# Editing an antibody against a helix-turn-helix domain protein from Mycobacteroides abscessus

Target, whose residues appear without a prefix: MSAEQLNELVAAYESGISSNQLVIGYGIAKGTVLKLLRANNVTMRGQGLNAATAKQAAALYRNGKSLAAAGAMFDVDPTTVRSALIKHLKRHGIQGVSCST

Starting Fv, with heavy (H:) and light (L:) chains each numbered sequentially: VH: QVQLPESGPRLVKPSETLSLTCSVSGESISTRFRLWTWIRQHPGKGLEWIGNIVRTGAAAYSPSLKTRLTISIDTSKNQFYLRLNSATAADTAVYYCARRELPPYGQISENSDVDVWGQGTTVTVSS VL: DIVMTQSPLSLPVTPGEPASISCRSSQSLLESNGYSDLDWYLQKPGQSPQLLIYLASIRSSGVPDRFSGSGSGTYFTLKISRVEAEDVGVYYCMQFLYFPPTFGQGTKVEIK

Here is the predicted structure of the unmutated complex.
């Protein structure tokens, strides 16, 4: 794979194109796509939100951003944001946030 | 308006090479995140994906055809090509070129032109 | 390869009545984002295929709202709420999630 082709692959993924569609588009095996993306320090979107980014997404949502807008910030869809926010709020509420209001 | 007319010989002799050109107008073939695609339809049968190519020349091929198949692109002519070696009667079909947009993961676009298709060209492989 | 199986293969219809076509995939097309990458095409007589529905349920630009898609995973349905004479042709489902892309066999819709 040429340097130009690799740069295009990385740019395609970072623009939102799925790894499965990159297999179809570029004619290379999925394992190779994932290896090339990891070797270029690309963060894989299928991992969802971690605790820190879920806290940031919750703050965006509280400040009036849509689930879609918050998701775009972290390269996840609205459903992933909703699920992560529900988990974040449950953990926060379970751990006794009663005095922090 | 994007248009994708197919051209090439309509009759191919067995064992010879089937060669087609797709001429793209209304859009640059160098546009990012487009799959420049070949699809065929056998007489009285359904659709079969042949392969596709991106602006950089990376190509994907149907596993059933890959040993005989080459897809190439010429960005200076705004064209992409199909070559299928060792043609047989089984390669008789209507051949379409198409442009497929690769949409962003997890996004839905109301105005997305996911596909644009050519009008198709009939190729007959016969002695 | 993922096999896409359509039913019925032939569907005679009366204008003004509803119609339904099913498509079953041999493997799940459900992605982690909750969408299923399943397309529906119509090929009218003498024409190239045209995209009707993508991502199982989203109408392509310019497609009338009498067309709707539903389903997830391995089972999908295309519905026409009120068939019109211009809706005749062959309907194909197609998956573009797993290599290689594959089409269903087609469902021929024609007026009785």
């Amino acid at each position: 794979m040429s340097a130009e082709q690799l740069n295009e692959l990385v740019a395609a993924y970072e623009s939102g194109i799925s790894s499965n569609q990159l297999v179809i588009g570029y004619g290379i095996a999925k394992g190779t796509v994932l290896k090339l993306l990891r070797a270029n320090n690309v963060t894989m979107r299928g991992q969802g939100l971690n605790a820190a980014t879920a806290k940031q997404a919750a703050a965006l949502y509280r400040n009036g951003k849509s689930l879609a807008a918050a998701g775009a910030m972290f390269d996840v869809d609205p459903t992933t944001v909703r699920s992560a926010l529900i988990k974040h709020l449950k953990r926060h509420g379970i751990q006794g946030v009663s005095c922090s209001t | 308006q994007v248009q994708l007319p197919e051209s090439g010989p309509r009759l191919v002799k067995p064992s010879e090479t089937l060669s087609l050109t797709c001429s793209v107008s209304g859009e640059s073939i160098s546009t990012r995140f487009r799959l420049w695609t070949w699809i065929r339809q056998h007489p009285g049968k359904g659709l079969e994906w042949i392969g596709n190519i991106v602006r950089t020349g990376a190509a994907a091929y149907s596993p059933s055809l890959k040993t005989r198949l080459t897809i190439s692109i010429d960005t200076s002519k705004n064209q992409f090509y199909l070559r299928l070696n060792s043609a047989t009667a089984a390669d008789t079909a209507v051949y379409y070129c198409a442009r497929r947009e690769l949409p962003p993961y997890g996004q839905i676009s109301e105005n997305s032109d996911v596909d644009v298709w050519g009008q198709g060209t009939t190729v007959t492989v016969s002695s | 390869d993922i096999v896409m199986t359509q039913s019925p293969l032939s569907l005679p219809v009366t204008p003004g009545e509803p119609a339904s076509i099913s498509c079953r995939s041999s493997q799940s097309l459900l992605e982690s984002n909750g969408y299923s990458d399943l397309d529906w095409y119509l090929q009218k007589p003498g024409q190239s295929p045209q995209l009707l529905i993508y991502l199982a349920s989203i109408r392509s630009s310019g497609v009338p709202d009498r067309f709707s898609g539903s389903g997830s995973g391995t089972y999908f349905t295309l519905k026409i709420s009120r068939v019109e004479a211009e809706d005749v042709g062959v309907y194909y489902c197609m998956q573009f999630l797993y290599f290689p892309p594959t089409f269903g066999q087609g469902t021929k819709v024609e007026i009785k």

None of these antibodies has been made or assayed; all structures and outcomes are computed.

## Variant 1

Q: H:Asn52, in CDR-H2, hydrogen-bonds to the backbone of Ile24 and Gly25. Does H:p.Asn52Ser send predicted binding up, down or leave it flat?

A: Down, and the model cannot place the antibody reliably. Serine is probably too short to replace the amide's bonds. The starting design remains the baseline.

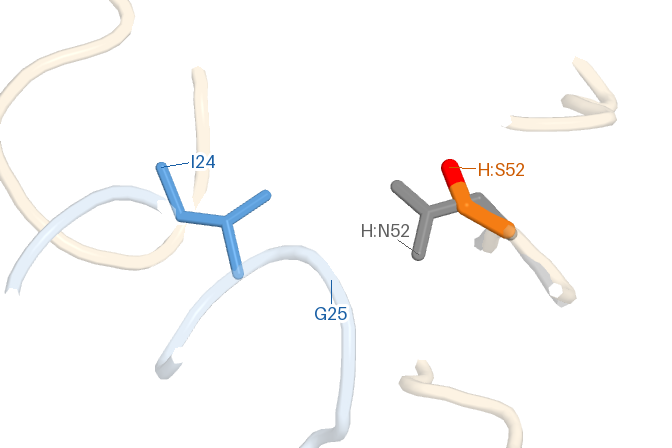
H:p.Asn52Ser overlaid on the baseline pose near Ile24 and Gly25, with the old side chain gray, the new one orange and target residues blue. The close-ups each come from a single predicted structure, whose polar contacts are dashed; the description keeps to bonds found in a majority of the models.

## Variant 2

Q: H:Pro103, in CDR-H3, only grazes Gly16, Ile17 and Gln21. Would H:p.Pro103Ile help or hurt the modelled interaction?

A: Help, greatly, and this becomes the baseline. Isoleucine grazes the same residues, while L:Glu31 gains a hydrogen bond to Asn20. Local contacts do not explain so large a gain; removing proline's ring may let the loop settle better.

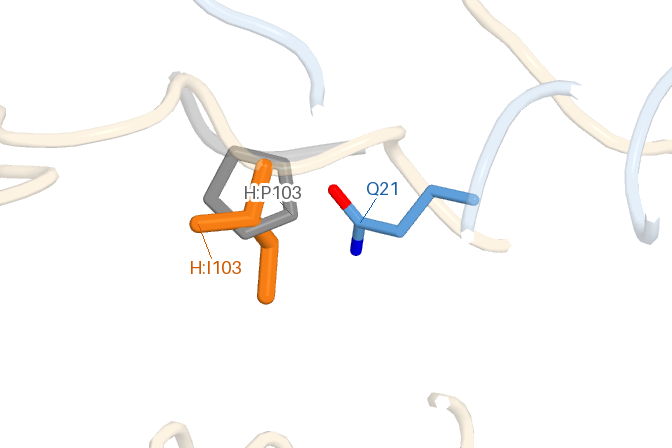
H:p.Pro103Ile beside Gln21.

## Variant 3

Q: H:Gln107, in CDR-H3, brushes Ser15. Is H:p.Gln107Ser predicted to raise, lower or preserve binding?

A: Preserve it, so the baseline stays. Serine makes no lasting contact, and H:Leu102 packs against Gln21. The glutamine seems to contribute little.

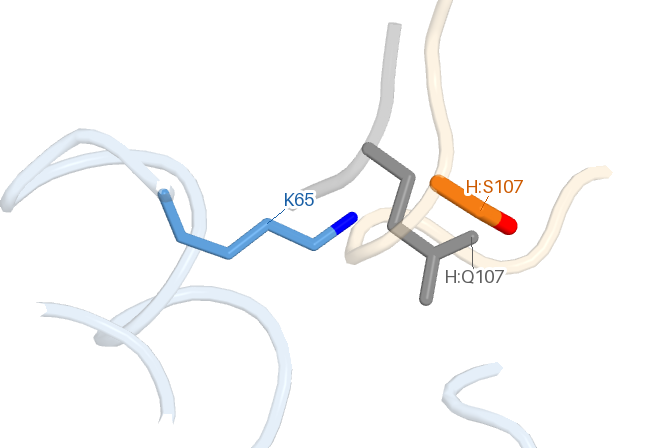
H:p.Gln107Ser, shown with Lys65.

## Variant 4

Q: H:Ala60, in CDR-H2, lightly touches Ile24 and Gly27, and H:Gln107 brushes Ser15. Does H:p.Ala60Tyr + H:p.Gln107Leu improve predicted binding?

A: No, it is a large regression, with no dependable pose, and both edits are dropped. Tyrosine may crowd a space that suits alanine, but the leucine could also be responsible.

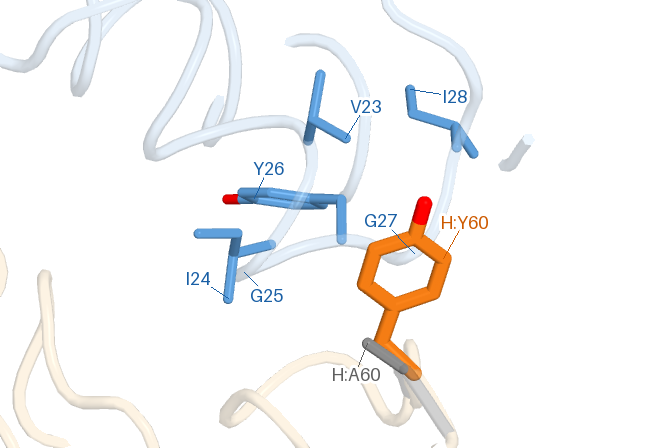
H:p.Ala60Tyr overlaid on the baseline pose beside Val23 through Ile28.

## Variant 5

Q: H:Phe33, in CDR-H1, rests against Ala11, Ala12, Ser15 and Ile17, while H:Asn52 bonds to the Ile24 and Gly25 backbone. Does H:p.Phe33Leu + H:p.Asn52Val compromise modelled recognition?

A: Yes, severely. No convincing pose emerges, and the baseline holds. Valine's side chain cannot hydrogen-bond, and leucine offers less surface than an aromatic ring. Either loss could matter.

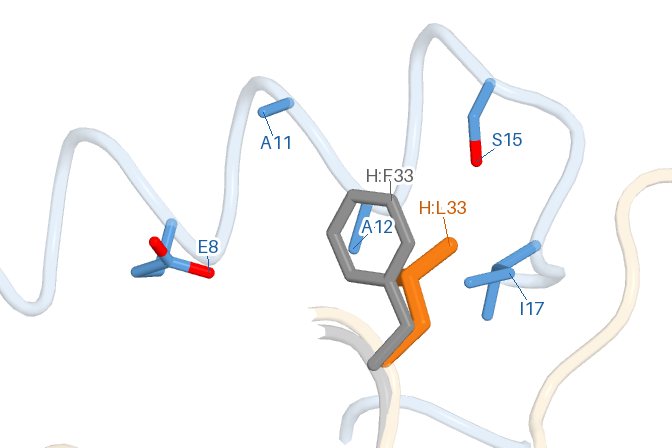
H:p.Phe33Leu overlaid on the baseline pose among Glu8, Ala11, Ala12, Ser15 and Ile17.

## Variant 6

Q: L:Ser32, in CDR-L1, has no stable contact with the target. Up, down or flat: what does L:p.Ser32Thr do to predicted binding?

A: Flat, and the edit is not kept. Threonine just reaches Phe74, and H:Leu102 packs against Gln21. An extra methyl group at this margin apparently matters little.

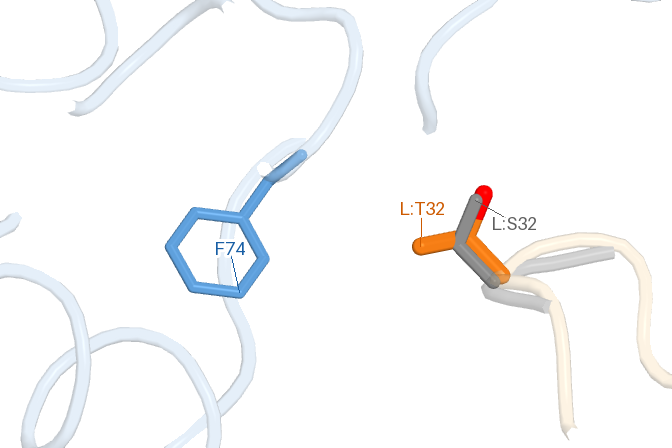
L:p.Ser32Thr near Phe74.

## Variant 7

Q: H:Gly106, in CDR-H3, makes no consistent target contact. Would H:p.Gly106Ser help or hurt the computed interaction?

A: Neither, really, so the baseline stands. Serine skims Ser15 and Met73, and H:Leu102 again meets Gln21. There seems to be room for a small side chain, but little reward.

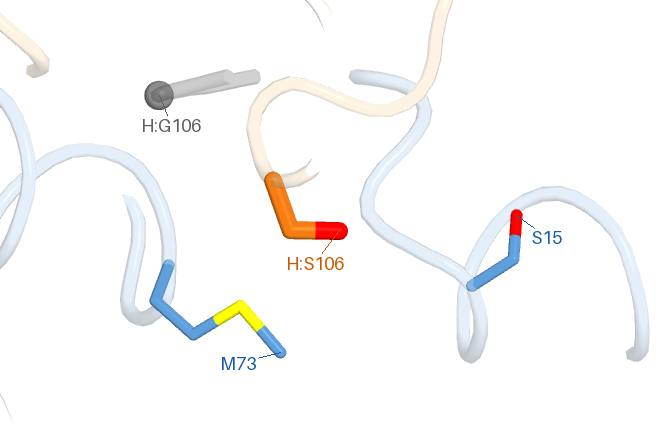
H:p.Gly106Ser near Ser15 and Met73.

## Variant 8

Q: L:Phe99, in CDR-L3, lies against Ile24. Is L:p.Phe99Trp expected to raise, lower or preserve binding?

A: Lower it, and phenylalanine stays. Tryptophan still lies against Ile24, so the contacts leave the drop unexplained. Its larger ring may fit less comfortably.

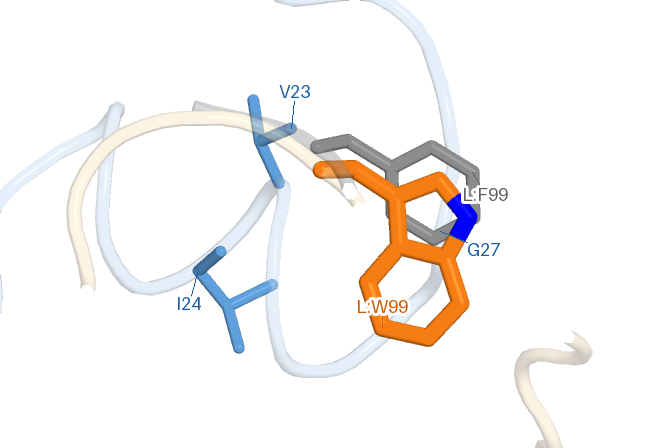
L:p.Phe99Trp beside Val23, Ile24 and Gly27.

## Variant 9

Q: H:Leu102, in CDR-H3, packs against Ile17, while L:Ser32 has no regular target partner. Is H:p.Leu102Ile + L:p.Ser32Leu a predicted improvement?

A: No, it is a large regression, and neither edit is kept. H:Ile102 contacts Ile17 and Gln21, L:Leu32 reaches Gly46, H:Val54 meets Gly25, and L:Phe99 adds Val23. However, H:Phe33 loses Ala11, H:Leu35 loses Gly25, and H:Asn52 loses its Gly25 backbone bond. One or both edits may shift the antibody, trading valuable contacts for lesser ones.

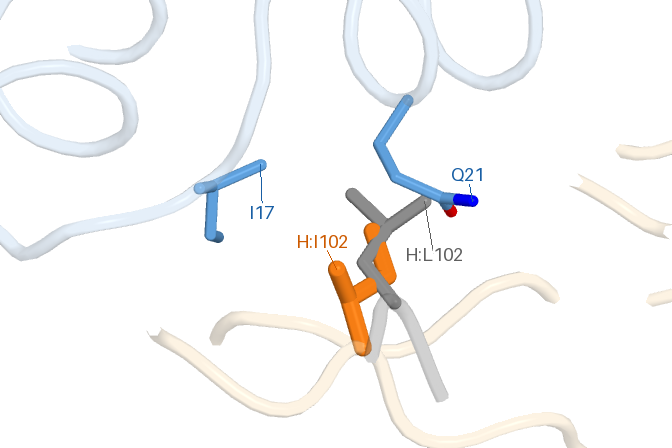
H:p.Leu102Ile beside Ile17 and Gln21.

## Variant 10

Q: H:Val54, in CDR-H2, sits against Tyr26. Does H:p.Val54Leu compromise predicted recognition?

A: No, recognition improves, and this is the new baseline. Leucine keeps the Tyr26 contact, H:Leu102 gains Gln21, and L:Phe99 gains Gly27. H:Phe33 gives up Ala11, and L:Asp37 loses its hydrogen bond to Gln21. The longer nonpolar side chain probably fits the tyrosine ring better.

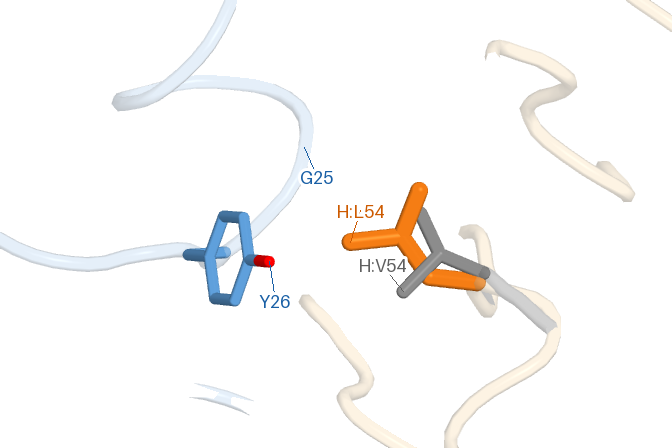
H:p.Val54Leu beside Gly25 and Tyr26.

## Variant 11

Q: H:Pro104, in CDR-H3, packs against Ser15, Gly16 and Ile17; L:Tyr35, in CDR-L1, has no persistent target contact. With H:p.Pro104Gln + L:p.Tyr35Lys, is predicted binding up, down or flat?

A: Up, and both edits join the baseline. H:Gln104 hydrogen-bonds to the side chain and backbone of Ser15 while still packing against Ile17. The H:Ile103 backbone gains a bond to Gln21, and L:Lys35 makes no lasting target contact. Glutamine's amide plausibly suits this polar end of a helix, though neither edit is tried alone.

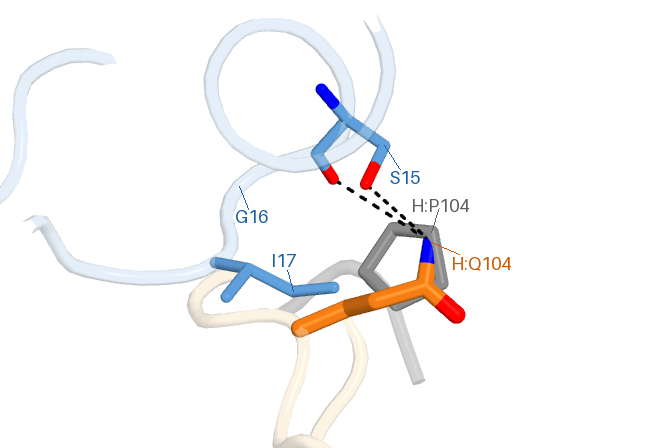
H:p.Pro104Gln beside Ser15, Gly16 and Ile17.

## Variant 12

Q: H:Ala58, in CDR-H2, nestles against Gln5 and Tyr26. Would H:p.Ala58His help or hurt the modelled interaction?

A: Hurt, so alanine stays. Histidine keeps those contacts and adds a hydrogen bond to the Tyr26 backbone, but H:Asn52 loses its bond to Ile24. The bulkier ring may displace a more useful interaction than it creates.

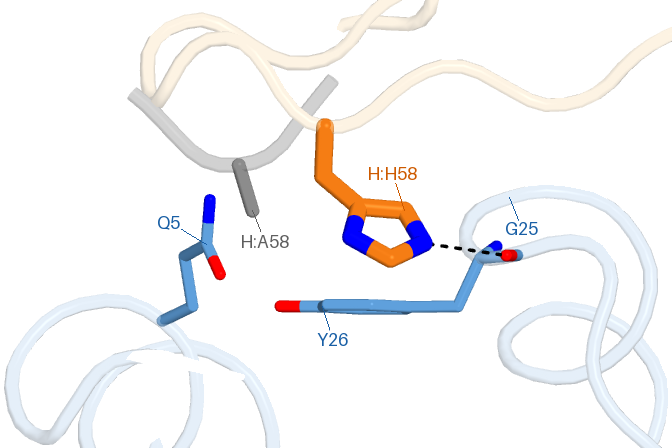
H:p.Ala58His near Gln5, Gly25 and Tyr26.

## Variant 13

Q: L:Leu97, in CDR-L3, presses against Asn20. Is L:p.Leu97Pro predicted to raise, lower or preserve binding?

A: Lower it, leaving the baseline unchanged. Proline only skims Asn20 and Ile24. H:Leu54 gains Gly25 and L:Glu31 bonds to Ser18, but H:Phe33 loses Ser15, while H:Leu35 and H:Asn52 lose their packing and hydrogen bond, respectively, at Gly25. A shorter, stiffer residue may change how the whole antibody sits.

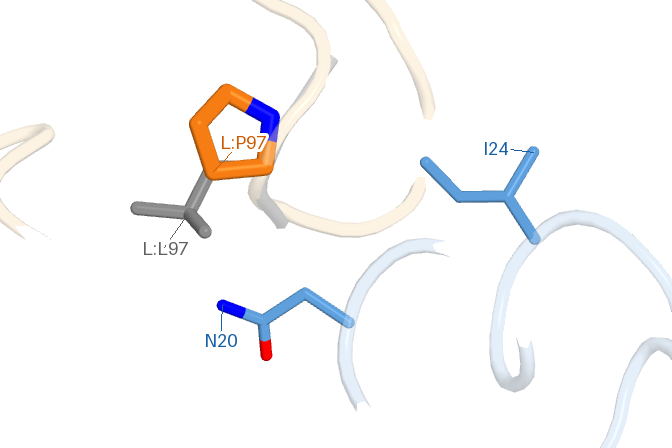
L:p.Leu97Pro near Asn20 and Ile24.

## Variant 14

Q: H:Leu54 rests against Tyr26. Does H:p.Leu54Asn represent an improvement in computed binding?

A: No, it is a large regression, with no trustworthy pose, and leucine stays. Asparagine is similar in shape but polar, which suggests that nonpolar contact with the ring is what counts.

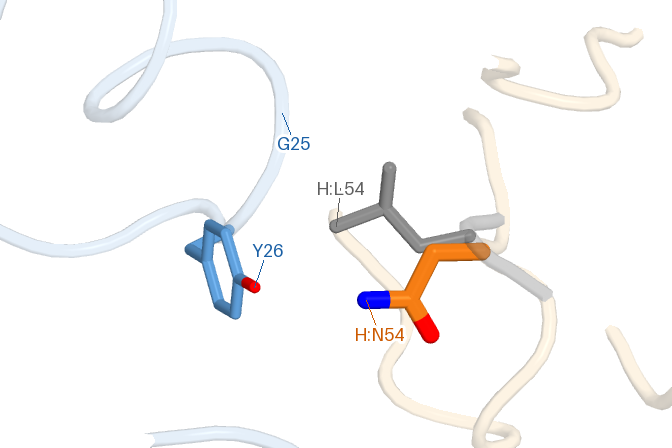
H:p.Leu54Asn overlaid on the baseline pose beside Gly25 and Tyr26.

## Variant 15

Q: H:Leu54 packs against Tyr26, and L:Glu31, in CDR-L1, hydrogen-bonds to Asn20. Does H:p.Leu54Glu + L:p.Glu31Asp compromise predicted recognition?

A: Yes, severely. The pose becomes uncertain, and both edits are discarded. A charge against Tyr26 is probably unfavorable, consistent with variant 14, but the shorter aspartate may also fall short of Asn20.

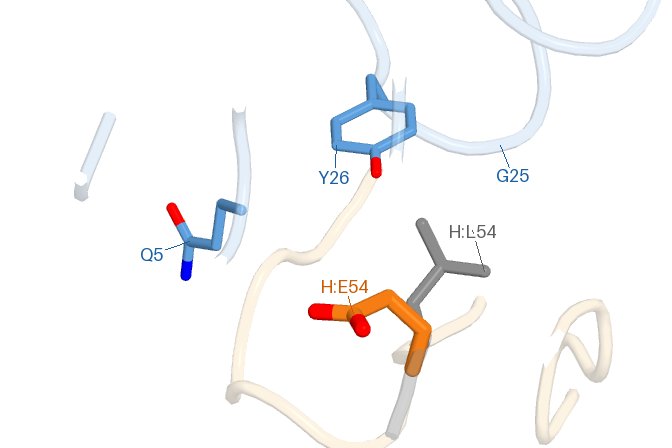
H:p.Leu54Glu overlaid on the baseline pose near Gln5, Gly25 and Tyr26.

## The resulting design

The best design is variant 11, carrying H:p.Val54Leu + H:p.Pro103Ile + H:p.Pro104Gln + L:p.Tyr35Lys. It is predicted to bind far better than the start, and its modelled interface is confident.

Sequence: VH: QVQLPESGPRLVKPSETLSLTCSVSGESISTRFRLWTWIRQHPGKGLEWIGNILRTGAAAYSPSLKTRLTISIDTSKNQFYLRLNSATAADTAVYYCARRELIQYGQISENSDVDVWGQGTTVTVSS VL: DIVMTQSPLSLPVTPGEPASISCRSSQSLLESNGKSDLDWYLQKPGQSPQLLIYLASIRSSGVPDRFSGSGSGTYFTLKISRVEAEDVGVYYCMQFLYFPPTFGQGTKVEIK

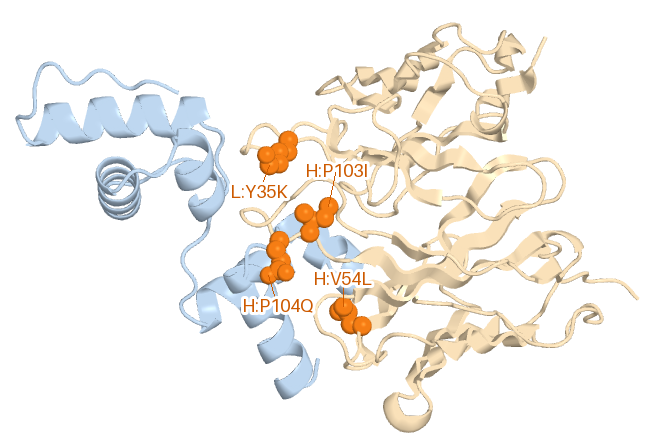
The final complex, with the target pale blue, the antibody pale orange and side chains that differ from the start as orange spheres.

## What the target wants

Around Ile24, Gly25 and Tyr26, the predictions favor an amide at H:Asn52 that bonds to the backbone, surrounded by nonpolar packing. Leucine is the best residue tried at H:54 against Tyr26, and small H:Ala58 sits alongside it. H:Leu35 covers Gly25, while L:Phe96, L:Phe99 and L:Pro101 cover Ile24.

From Ser15 to Gln21, they favor isoleucine over proline at H:103 and, as part of a paired edit, glutamine at H:104. H:Leu102 packs against Ile17 and Gln21, H:Tyr105 bonds backbone to backbone with Gly16, and L:Glu31 and L:Leu97 engage Asn20. Aromatic H:Phe33 spans Ala11, Ala12, Ser15 and Ile17. Positively charged H:Arg32 and H:Arg55 form salt bridges with Glu8, although no variant probes them.

The predictions disfavor a polar residue at H:54, bulkier replacements at H:58 and L:99, and proline at L:97. Small changes at H:106, H:107 and L:32 gain nothing clear. Every variant that shortens H:Asn52 or breaks one of its backbone bonds is predicted to bind worse, even when new contacts appear elsewhere.